The target is a DOMON-like domain-containing protein from Candidatus Deferrimicrobium sp.

Target sequence: MRPRRFLLKPFPGEGNPAGLTIGGSIGRRADTLSILYEVRGDLSKVLIPAAADAPRRQDRLWEETCLELFLGTEVSGEYWELNLSPAGHWNVYRFTRYREGMREETAIPSLPFEVRRDPEALILAAEIGVGRIVPADKDLGATVAAVIGTTDGGKSHWAPVHPASRPDFHRRDGFALILSAVYPPFGS

Starting minibinder: MSEEEKRLLKEVEETEELLKIRLAWLASTPSGEPSAKFRRIIKTHPVEMYLSAKRDYIEYLKRKAKQ

Structure prediction before any mutation:
Amino acid sequence: MRPRRFLLKPFPGEGNPAGLTIGGSIGRRADTLSILYEVRGDLSKVLIPAAADAPRRQDRLWEETCLELFLGTEVSGEYWELNLSPAGHWNVYRFTRYREGMREETAIPSLPFEVRRDPEALILAAEIGVGRIVPADKDLGATVAAVIGTTDGGKSHWAPVHPASRPDFHRRDGFALILSAVYPPFGS
Amino acid sequence: MSEEEKRLLKEVEETEELLKIRLAWLASTPSGEPSAKFRRIIKTHPVEMYLSAKRDYIEYLKRKAKQ
């Protein structure tokens, strides 16, 4: 399937004091997802976690500026949340249904990605092997998200669509990006 | 021009612009920074999106020519 562009919008009413545009692209080839996030604007107003000496799996990354991906299939209520910190830390959680049964997903033992920091752009790119959690022959519903902390103490929640009256990336009706399966997995 | 044709051409134009931006960024960065994987993602996504948009437009023209 061809890569899809995405553009994130802040939740209505949260504002955008740093003048950010947040977008990128996501693609799927068999059991591998590729994603690039691009955050542009006055990054001096954004609290961007510093690069860690030893990036690792870590809880509660969404408490600071964090890039996120949510995935599910049509055949199950279960879904996954992937968190990517600009510091290099990451996590993957599995939920059995909407905001329930949260556990770390141990079938994904590593999540390598790279971060580039320029004065007006933060760029993050990752390749994510998902073959151990989702079938190669099932379409994925996805949403891409970001939590942005700003120097004025504010936080904003960014997604392509906001289906609820409060910020809520877990709502399945917000998983508007369809990442089509290829059958067989490598049929070109 | 039909609404379908306008939409298809708009997608070709937008994906071509994205490709130009990504290639210019790669041309302005030192070789080996970023990694080969990172560079691949930056280039591959807009190339594939542009080619798909062109294919969709070509298929539209083929359908129109059969009418």
């Amino acid at each position: 399937m061809r890569p899809r562009r995405f553009l994130l919008k802040p939740f209505p009413g949260e504002g955008n004091p740093a003048g950010l545009t947040i977008g990128g692209s996501i693609g799927r080839r068999a059991d591998t997802l590729s994603i690039l996030y691009e955050v542009r604007g006055d990054l001096s107003k954004v609290l961007i976690p510093a690069a860690a000496d030893a990036p690792r799996r870590q809880d509660r990354l969404w408490e600071e500026t964090c890039l996120e991906l949510f995935l599910g299939t049509e055949v199950s209520g279960e879904y996954w949340e992937l968190n990517l910190s600009p510091a290099g830390h990451w996590n993957v959680y599995r939920f059995t249904r909407y905001r329930e049964g949260m556990r770390e997903e141990t079938a994904i033992p590593s999540l390598p990605f790279e971060v580039r920091r320029d004065p007006e752009a933060l760029i993050l790119a990752a390749e994510i092997g998902v073959g151990r959690i989702v079938p190669a022959d099932k379409d994925l519903g996805a949403t891409v998200a970001a939590v942005i902390g700003t120097t004025d103490g504010g936080k904003s929640h960014w997604a392509p669509v906001h289906p609820a009256s409060r910020p809520d990336f877990h709502r399945r009706d917000g998983f508007a990006l369809i990442l089509s399966a290829v059958y067989p997995p490598f049929g070109s | 021009m039909s609404e379908e044709e306008k939409r298809l051409l708009k997608e070709v134009e937008e994906t071509e612009e994205l490709l130009k931006i990504r290639l210019a960024w790669l041309a302005s960065t030192p070789s080996g920074e970023p990694s080969a994987k990172f560079r691949r993602i930056i280039k591959t996504h807009p190339v594939e999106m542009y080619l798909s948009a062109k294919r969709d437009y070509i298929e539209y023209l083929k359908r129109k020519a059969k009418q």

All structures and binding outcomes here were computed, and none was measured.

The first trial changed binder threonine 29 to aspartate and isoleucine 41 to histidine. Thr29, in the loop between the two helices, grazed target Arg116, while Ile41 lay against target Leu36, Ala125, Ala126 and Glu127. Predicted binding was far weaker, so the starting design remained the template. No reliable pose emerged. A polar ring may suit that largely nonpolar patch poorly, though the aspartate could also have contributed.

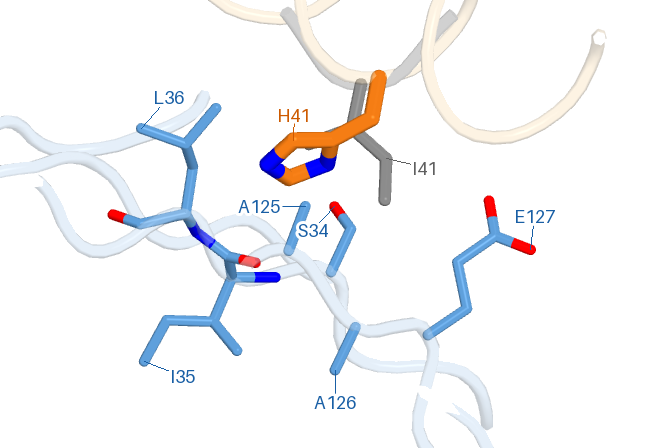
Isoleucine 41 to histidine, overlaid on the template's pose near target Leu36, Ala125 and Glu127, with the old side chain gray, the new one orange and target residues blue. These views use one predicted model apiece and draw its polar contacts as dashes; the text follows the consensus of the predictions, so the two can differ.

The second trial made two edits in the binder's second helix, isoleucine 42 to alanine and valine 47 to isoleucine. Ile42 rested on target Leu36, and Val47 had no lasting contact. The pair strengthened predicted binding and was carried forward. Ala42 only brushed Leu36, and Ile47 still had no partner, but hydrogen bonds appeared from binder Arg22 to target Ser25 and from binder Ser31 to target Arg116 and Arg117. The smaller side chain may have let the binder settle closer, although neither edit was tested alone.

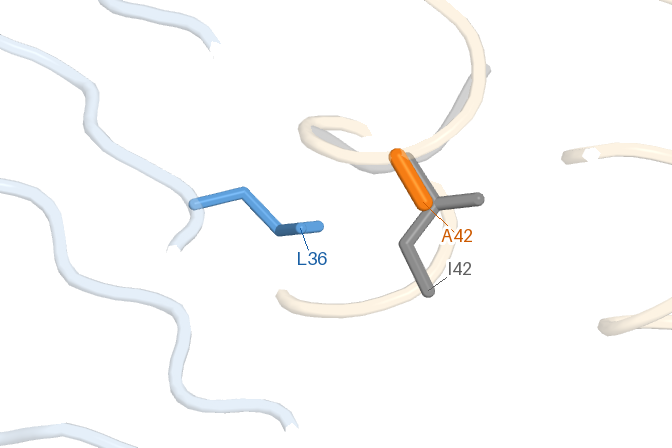
Isoleucine 42 to alanine, beside target Leu36.

In the third trial, binder serine 52, which touched target Arg2, was changed to asparagine. Predicted binding became stronger, and this design became the template. Asn52 kept the Arg2 contact and added a hydrogen bond to the backbone of target Met1. Its longer amide side chain probably reached a partner that serine could not.

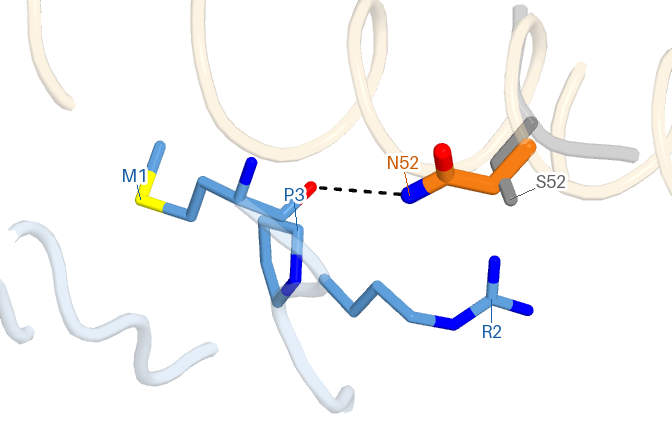
Serine 52 to asparagine, with target Met1, Arg2 and Pro3.

The fourth trial changed binder arginine 22 to histidine and tryptophan 25 to glutamate, both in the first helix. Arg22 hydrogen-bonded to target Ser25 and touched Leu36; Trp25 hydrogen-bonded to target Asp118 and lay on Ile123. The result was far weaker predicted binding, and the template stayed. His22 formed a hydrogen bond with target Glu38, and Glu25 formed a salt bridge with target Arg40 and a backbone hydrogen bond with Arg116. These apparently did not make up for the lost contacts, including those of the binder's loop with target Asp118 and Arg116.

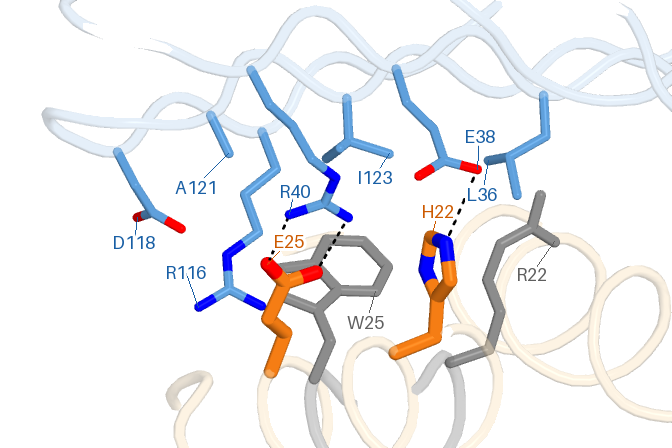
Arginine 22 to histidine and tryptophan 25 to glutamate, among target Leu36, Glu38, Arg40, Asp118 and Ile123.

The fifth trial combined binder glutamate 11 to tyrosine, alanine 42 to asparagine and asparagine 52 to histidine. The old residues had, respectively, a salt bridge with target Arg5, a light touch on Leu36, and contacts with Met1 and Arg2. Predicted binding was much weaker, and all three edits were dropped. The variant had no dependable pose. Losing a charge pair or placing an amide against leucine could each have hurt, but the effects could not be separated.

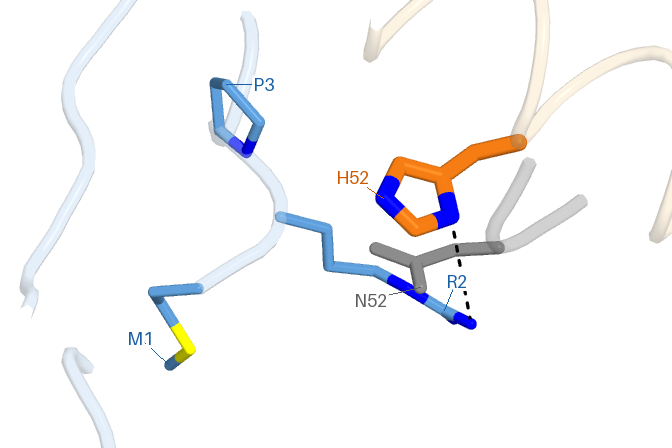
Asparagine 52 to histidine, near target Met1, Arg2 and Pro3.

The sixth trial changed binder phenylalanine 38 to tyrosine and alanine 42 to glycine. Phe38 sat against target Glu114, Arg116, Ile123 and Ala125, and Ala42 was at the edge of Leu36. The template was kept, as predicted binding proved far weaker. The binder could not be placed with confidence. Tyrosine's hydroxyl may have lacked room or a partner, and glycine tends to destabilize a helix.

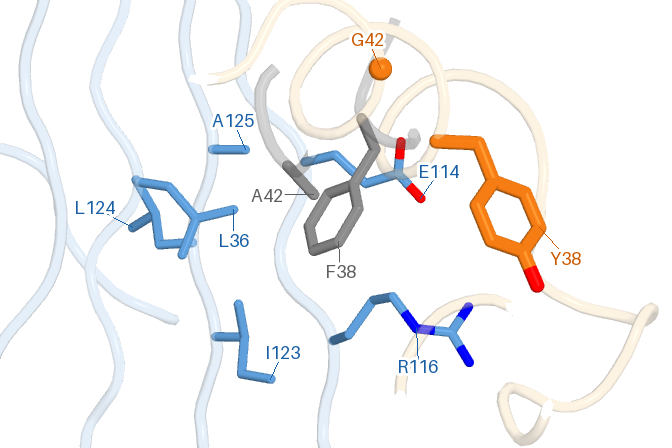
Phenylalanine 38 to tyrosine and alanine 42 to glycine, overlaid on the template's pose near target Leu36, Glu114, Arg116, Ile123 and Ala125.

The seventh trial changed binder tryptophan 25 to glutamate, methionine 49 to asparagine and arginine 55 to glutamine. Trp25 contacted target Asp118 and Ile123, Met49 lay on target Pro3 and Arg5, and Arg55 sat near the like-charged target Arg2. Predicted binding came out far weaker, leaving the template in place. Glu25 again paired with target Arg40, Asn49 touched Arg5, and Gln55 had no steady partner. Binder Arg22 lost its contacts with target Ser25 and Leu36 and now lay close to target Arg40, where repulsion may have undercut the new salt bridge.

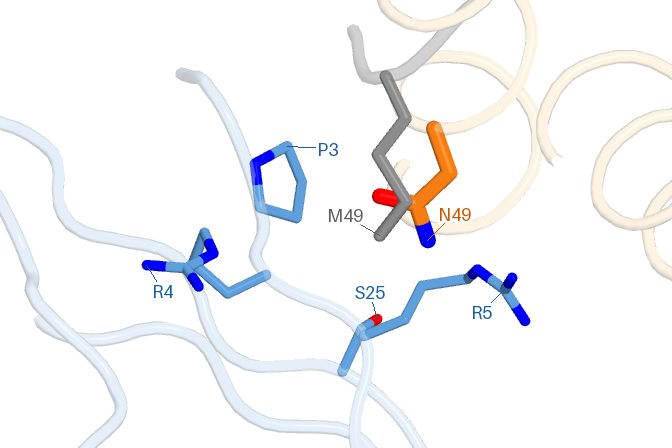
Methionine 49 to asparagine, with target Pro3, Arg5 and Ser25.

In the eighth trial, the binder edits were lysine 37 to histidine, alanine 42 to lysine and glutamate 48 to alanine. Lys37 touched target Glu127, Ala42 brushed Leu36, and Glu48 contacted target Pro3 and formed a salt bridge with Arg29. The edits weakened predicted binding greatly and were discarded. No credible pose was found. A long, charged residue beside Leu36 was one plausible cause, and the lost salt bridge was another.

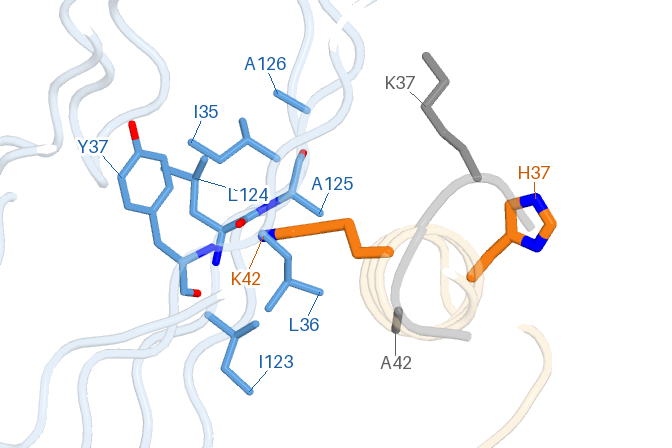
Lysine 37 to histidine and alanine 42 to lysine, overlaid on the template's pose near target Leu36, Ile123 and Ala125.

The ninth trial brought together binder arginine 22 to histidine, tryptophan 25 to glutamate and methionine 49 to asparagine. In the template, Arg22 contacted target Ser25 and Leu36, Trp25 contacted Asp118 and Ile123, and Met49 contacted Pro3 and Arg5. Predicted binding was stronger, and all three edits entered the template. His22 touched target Leu36 and hydrogen-bonded to Glu38, Glu25 paired with target Arg40, and Asn49 touched Arg5 and hydrogen-bonded to target Ser25. Asn49 was the only difference from the fourth trial, so it was decisive in this setting, perhaps by replacing the bond to Ser25 that Arg22 had supplied. It had not sufficed in the seventh trial, which suggested that the edits depended on one another.

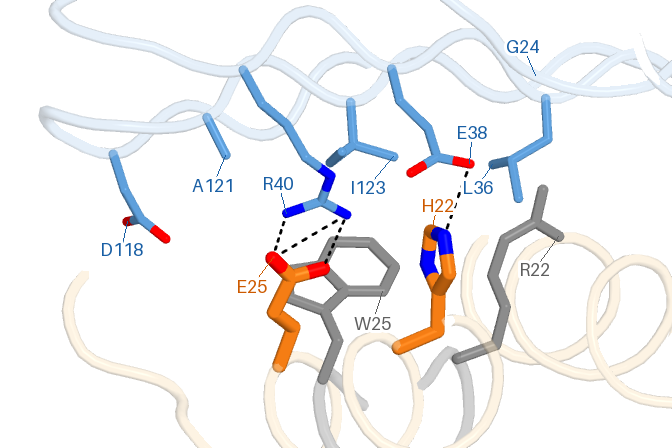
Arginine 22 to histidine and tryptophan 25 to glutamate, with target Leu36, Glu38, Arg40 and Ile123.

The tenth trial changed binder proline 34 to valine, alanine 42 to valine and lysine 62 to glutamate. Pro34, in the loop, leaned on target Arg116, Ala42 skimmed Leu36, and Lys62 had no regular contact. Much weaker predicted binding followed, and the template stood. The pose was too uncertain to interpret. Removing proline may have loosened the loop, or a branched residue at 42 may have crowded Leu36.

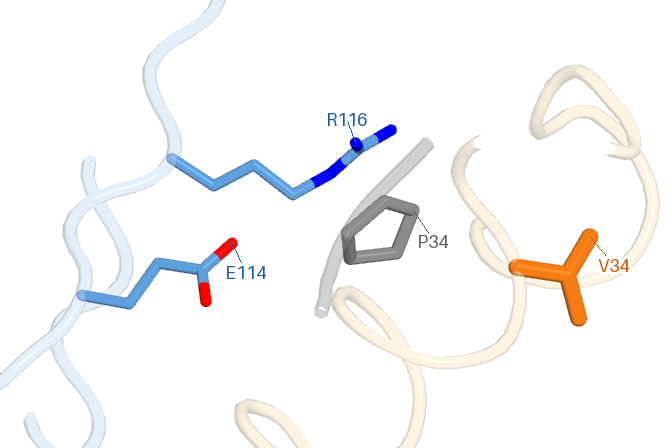
Proline 34 to valine, overlaid on the template's pose near target Glu114 and Arg116.

The eleventh trial changed binder serine 35 to glycine, glutamate 48 to methionine and asparagine 49 to threonine. Ser35 hydrogen-bonded to target Glu114, Glu48 touched Pro3, and Asn49 contacted target Arg5 and Ser25. Predicted binding was about the same, and the edits were not adopted. Gly35 hardly reached Glu114, Met48 kept the Pro3 contact, and Thr49 touched Pro3 and Arg5 without bonding to Ser25. New contacts from binder Glu25 to target Arg116 and binder Pro34 to target Val115 may have offset the lost hydrogen bonds.

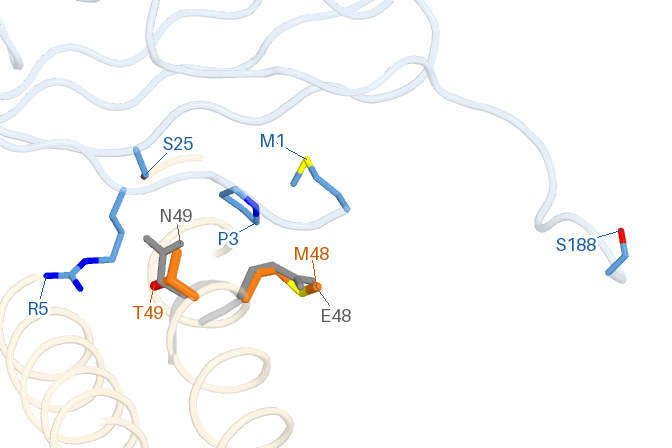
Glutamate 48 to methionine and asparagine 49 to threonine, near target Pro3, Arg5 and Ser25.

The twelfth trial paired binder glutamate 48 to lysine with arginine 55 to glutamine. Glu48 lay against target Pro3, and Arg55 was close to target Arg2. With predicted binding essentially unchanged, the template was retained. Lys48 still touched Pro3 and Gln55 had no partner, while the binder's loop lost contacts with target Glu114 and Arg116. Adding one positive charge while removing another near the target's arginine-rich N-terminus may have balanced out.

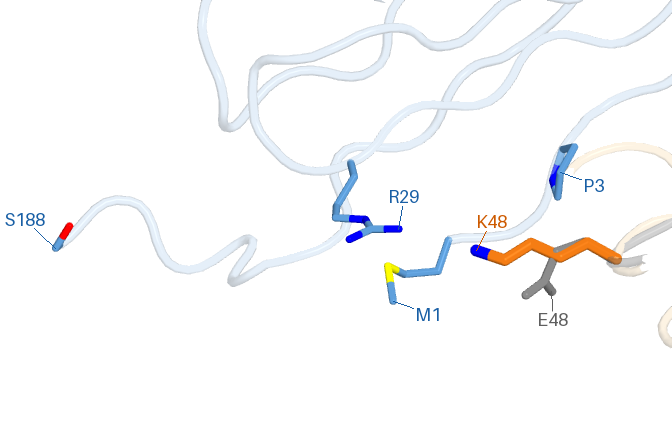
Glutamate 48 to lysine, with target Met1, Pro3 and Arg29.

The thirteenth trial changed binder glutamate 17 to arginine and proline 34 to valine. Glu17 had no stable contact, and Pro34 touched target Arg116. Predicted binding was far weaker, so neither edit was kept. No trustworthy pose resulted. Val34 was shared with the tenth trial, which pointed toward a role for proline in shaping the loop, without proving it.

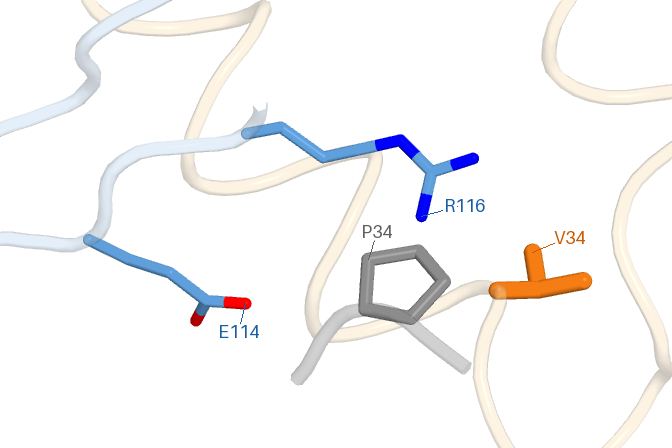
Proline 34 to valine, laid over the template's pose beside target Glu114 and Arg116.

The fourteenth trial changed binder proline 46 to alanine and glutamate 48 to lysine. These residues touched target Leu36 and Pro3, respectively. The variant had weaker predicted binding and was set aside. Lys48 contacted target Met1 and Pro3, but Ala46 and binder His22 no longer touched Leu36, and the loop lost contacts with target Arg116. Thinner packing or the added positive charge could have been responsible.

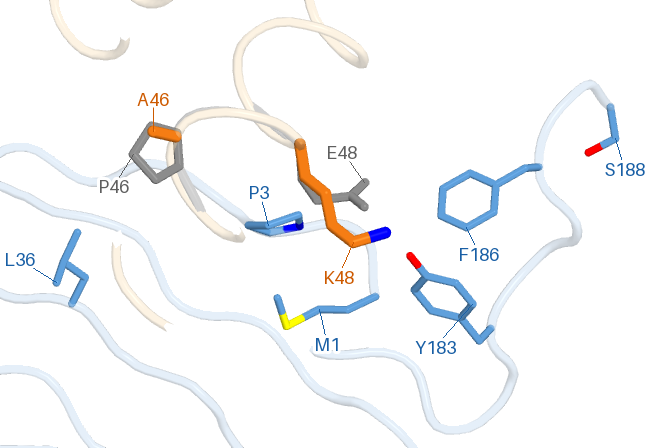
Proline 46 to alanine and glutamate 48 to lysine, near target Met1, Pro3 and Leu36.

The fifteenth trial changed only binder glutamate 48, which touched target Pro3, to lysine. This made predicted binding far weaker, and the template was unchanged. The pose shifted, Lys48 had no steady contact, and the loop lost contacts with target Glu114 and Arg116. Repulsion from the target's arginines was a likely cause, consistent with Gln55 cancelling the penalty in the twelfth trial. The contacts did not explain why Ala46 had softened it.

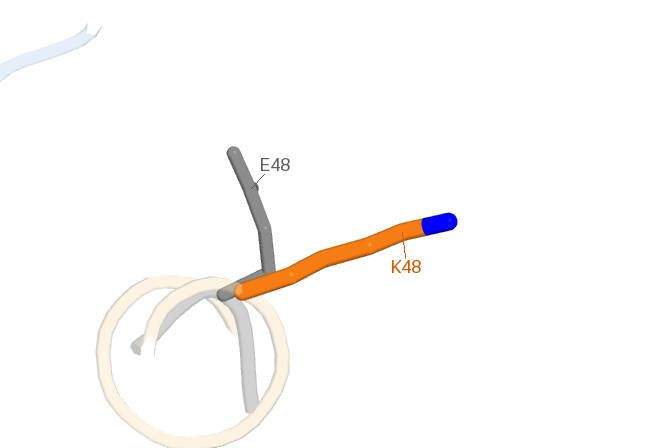
Glutamate 48 to lysine, with the old binder laid onto the new pose and no target residue close enough to be drawn.

The best design came from the ninth trial, with a confidently modelled interface and far stronger predicted binding than the start. It carried His22, Glu25, Ala42, Ile47, Asn49 and Asn52.

Final sequence: MSEEEKRLLKEVEETEELLKIHLAELASTPSGEPSAKFRRIAKTHPIENYLNAKRDYIEYLKRKAKQ

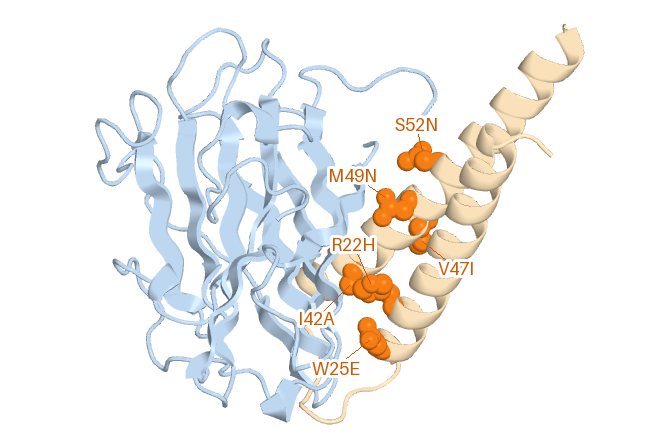
The final complex, with the target pale blue, the binder pale orange and side chains that differ from the start shown as orange spheres.

The predictions favored a nonpolar center, with binder Phe38, Ile41 and Pro46 covering target Leu36, Ile123 and Ala125, and a small alanine at 42. Beside it, binder His45, which was never edited, hydrogen-bonded to target Ser25 and Ser34. Around the edge they favored matched charges: binder Glu11 and Glu14 with target Arg5, Asp56 with target Arg2, Glu25 with target Arg40, and binder Arg40 with target Glu127. Binder His22 and Glu25 helped only together with Asn49, although threonine at 49 was tolerated alongside other edits. Asparagine was preferred to serine at 52, even though its bond to target Met1 did not persist in the final model.

The clearest thing to avoid was lysine at binder position 48 while Arg55 remained. On less certain evidence from combined edits, the predictions also disfavored replacing Pro34, putting polar groups at 38 or 41, and exchanging Ala42 for glycine or a larger residue.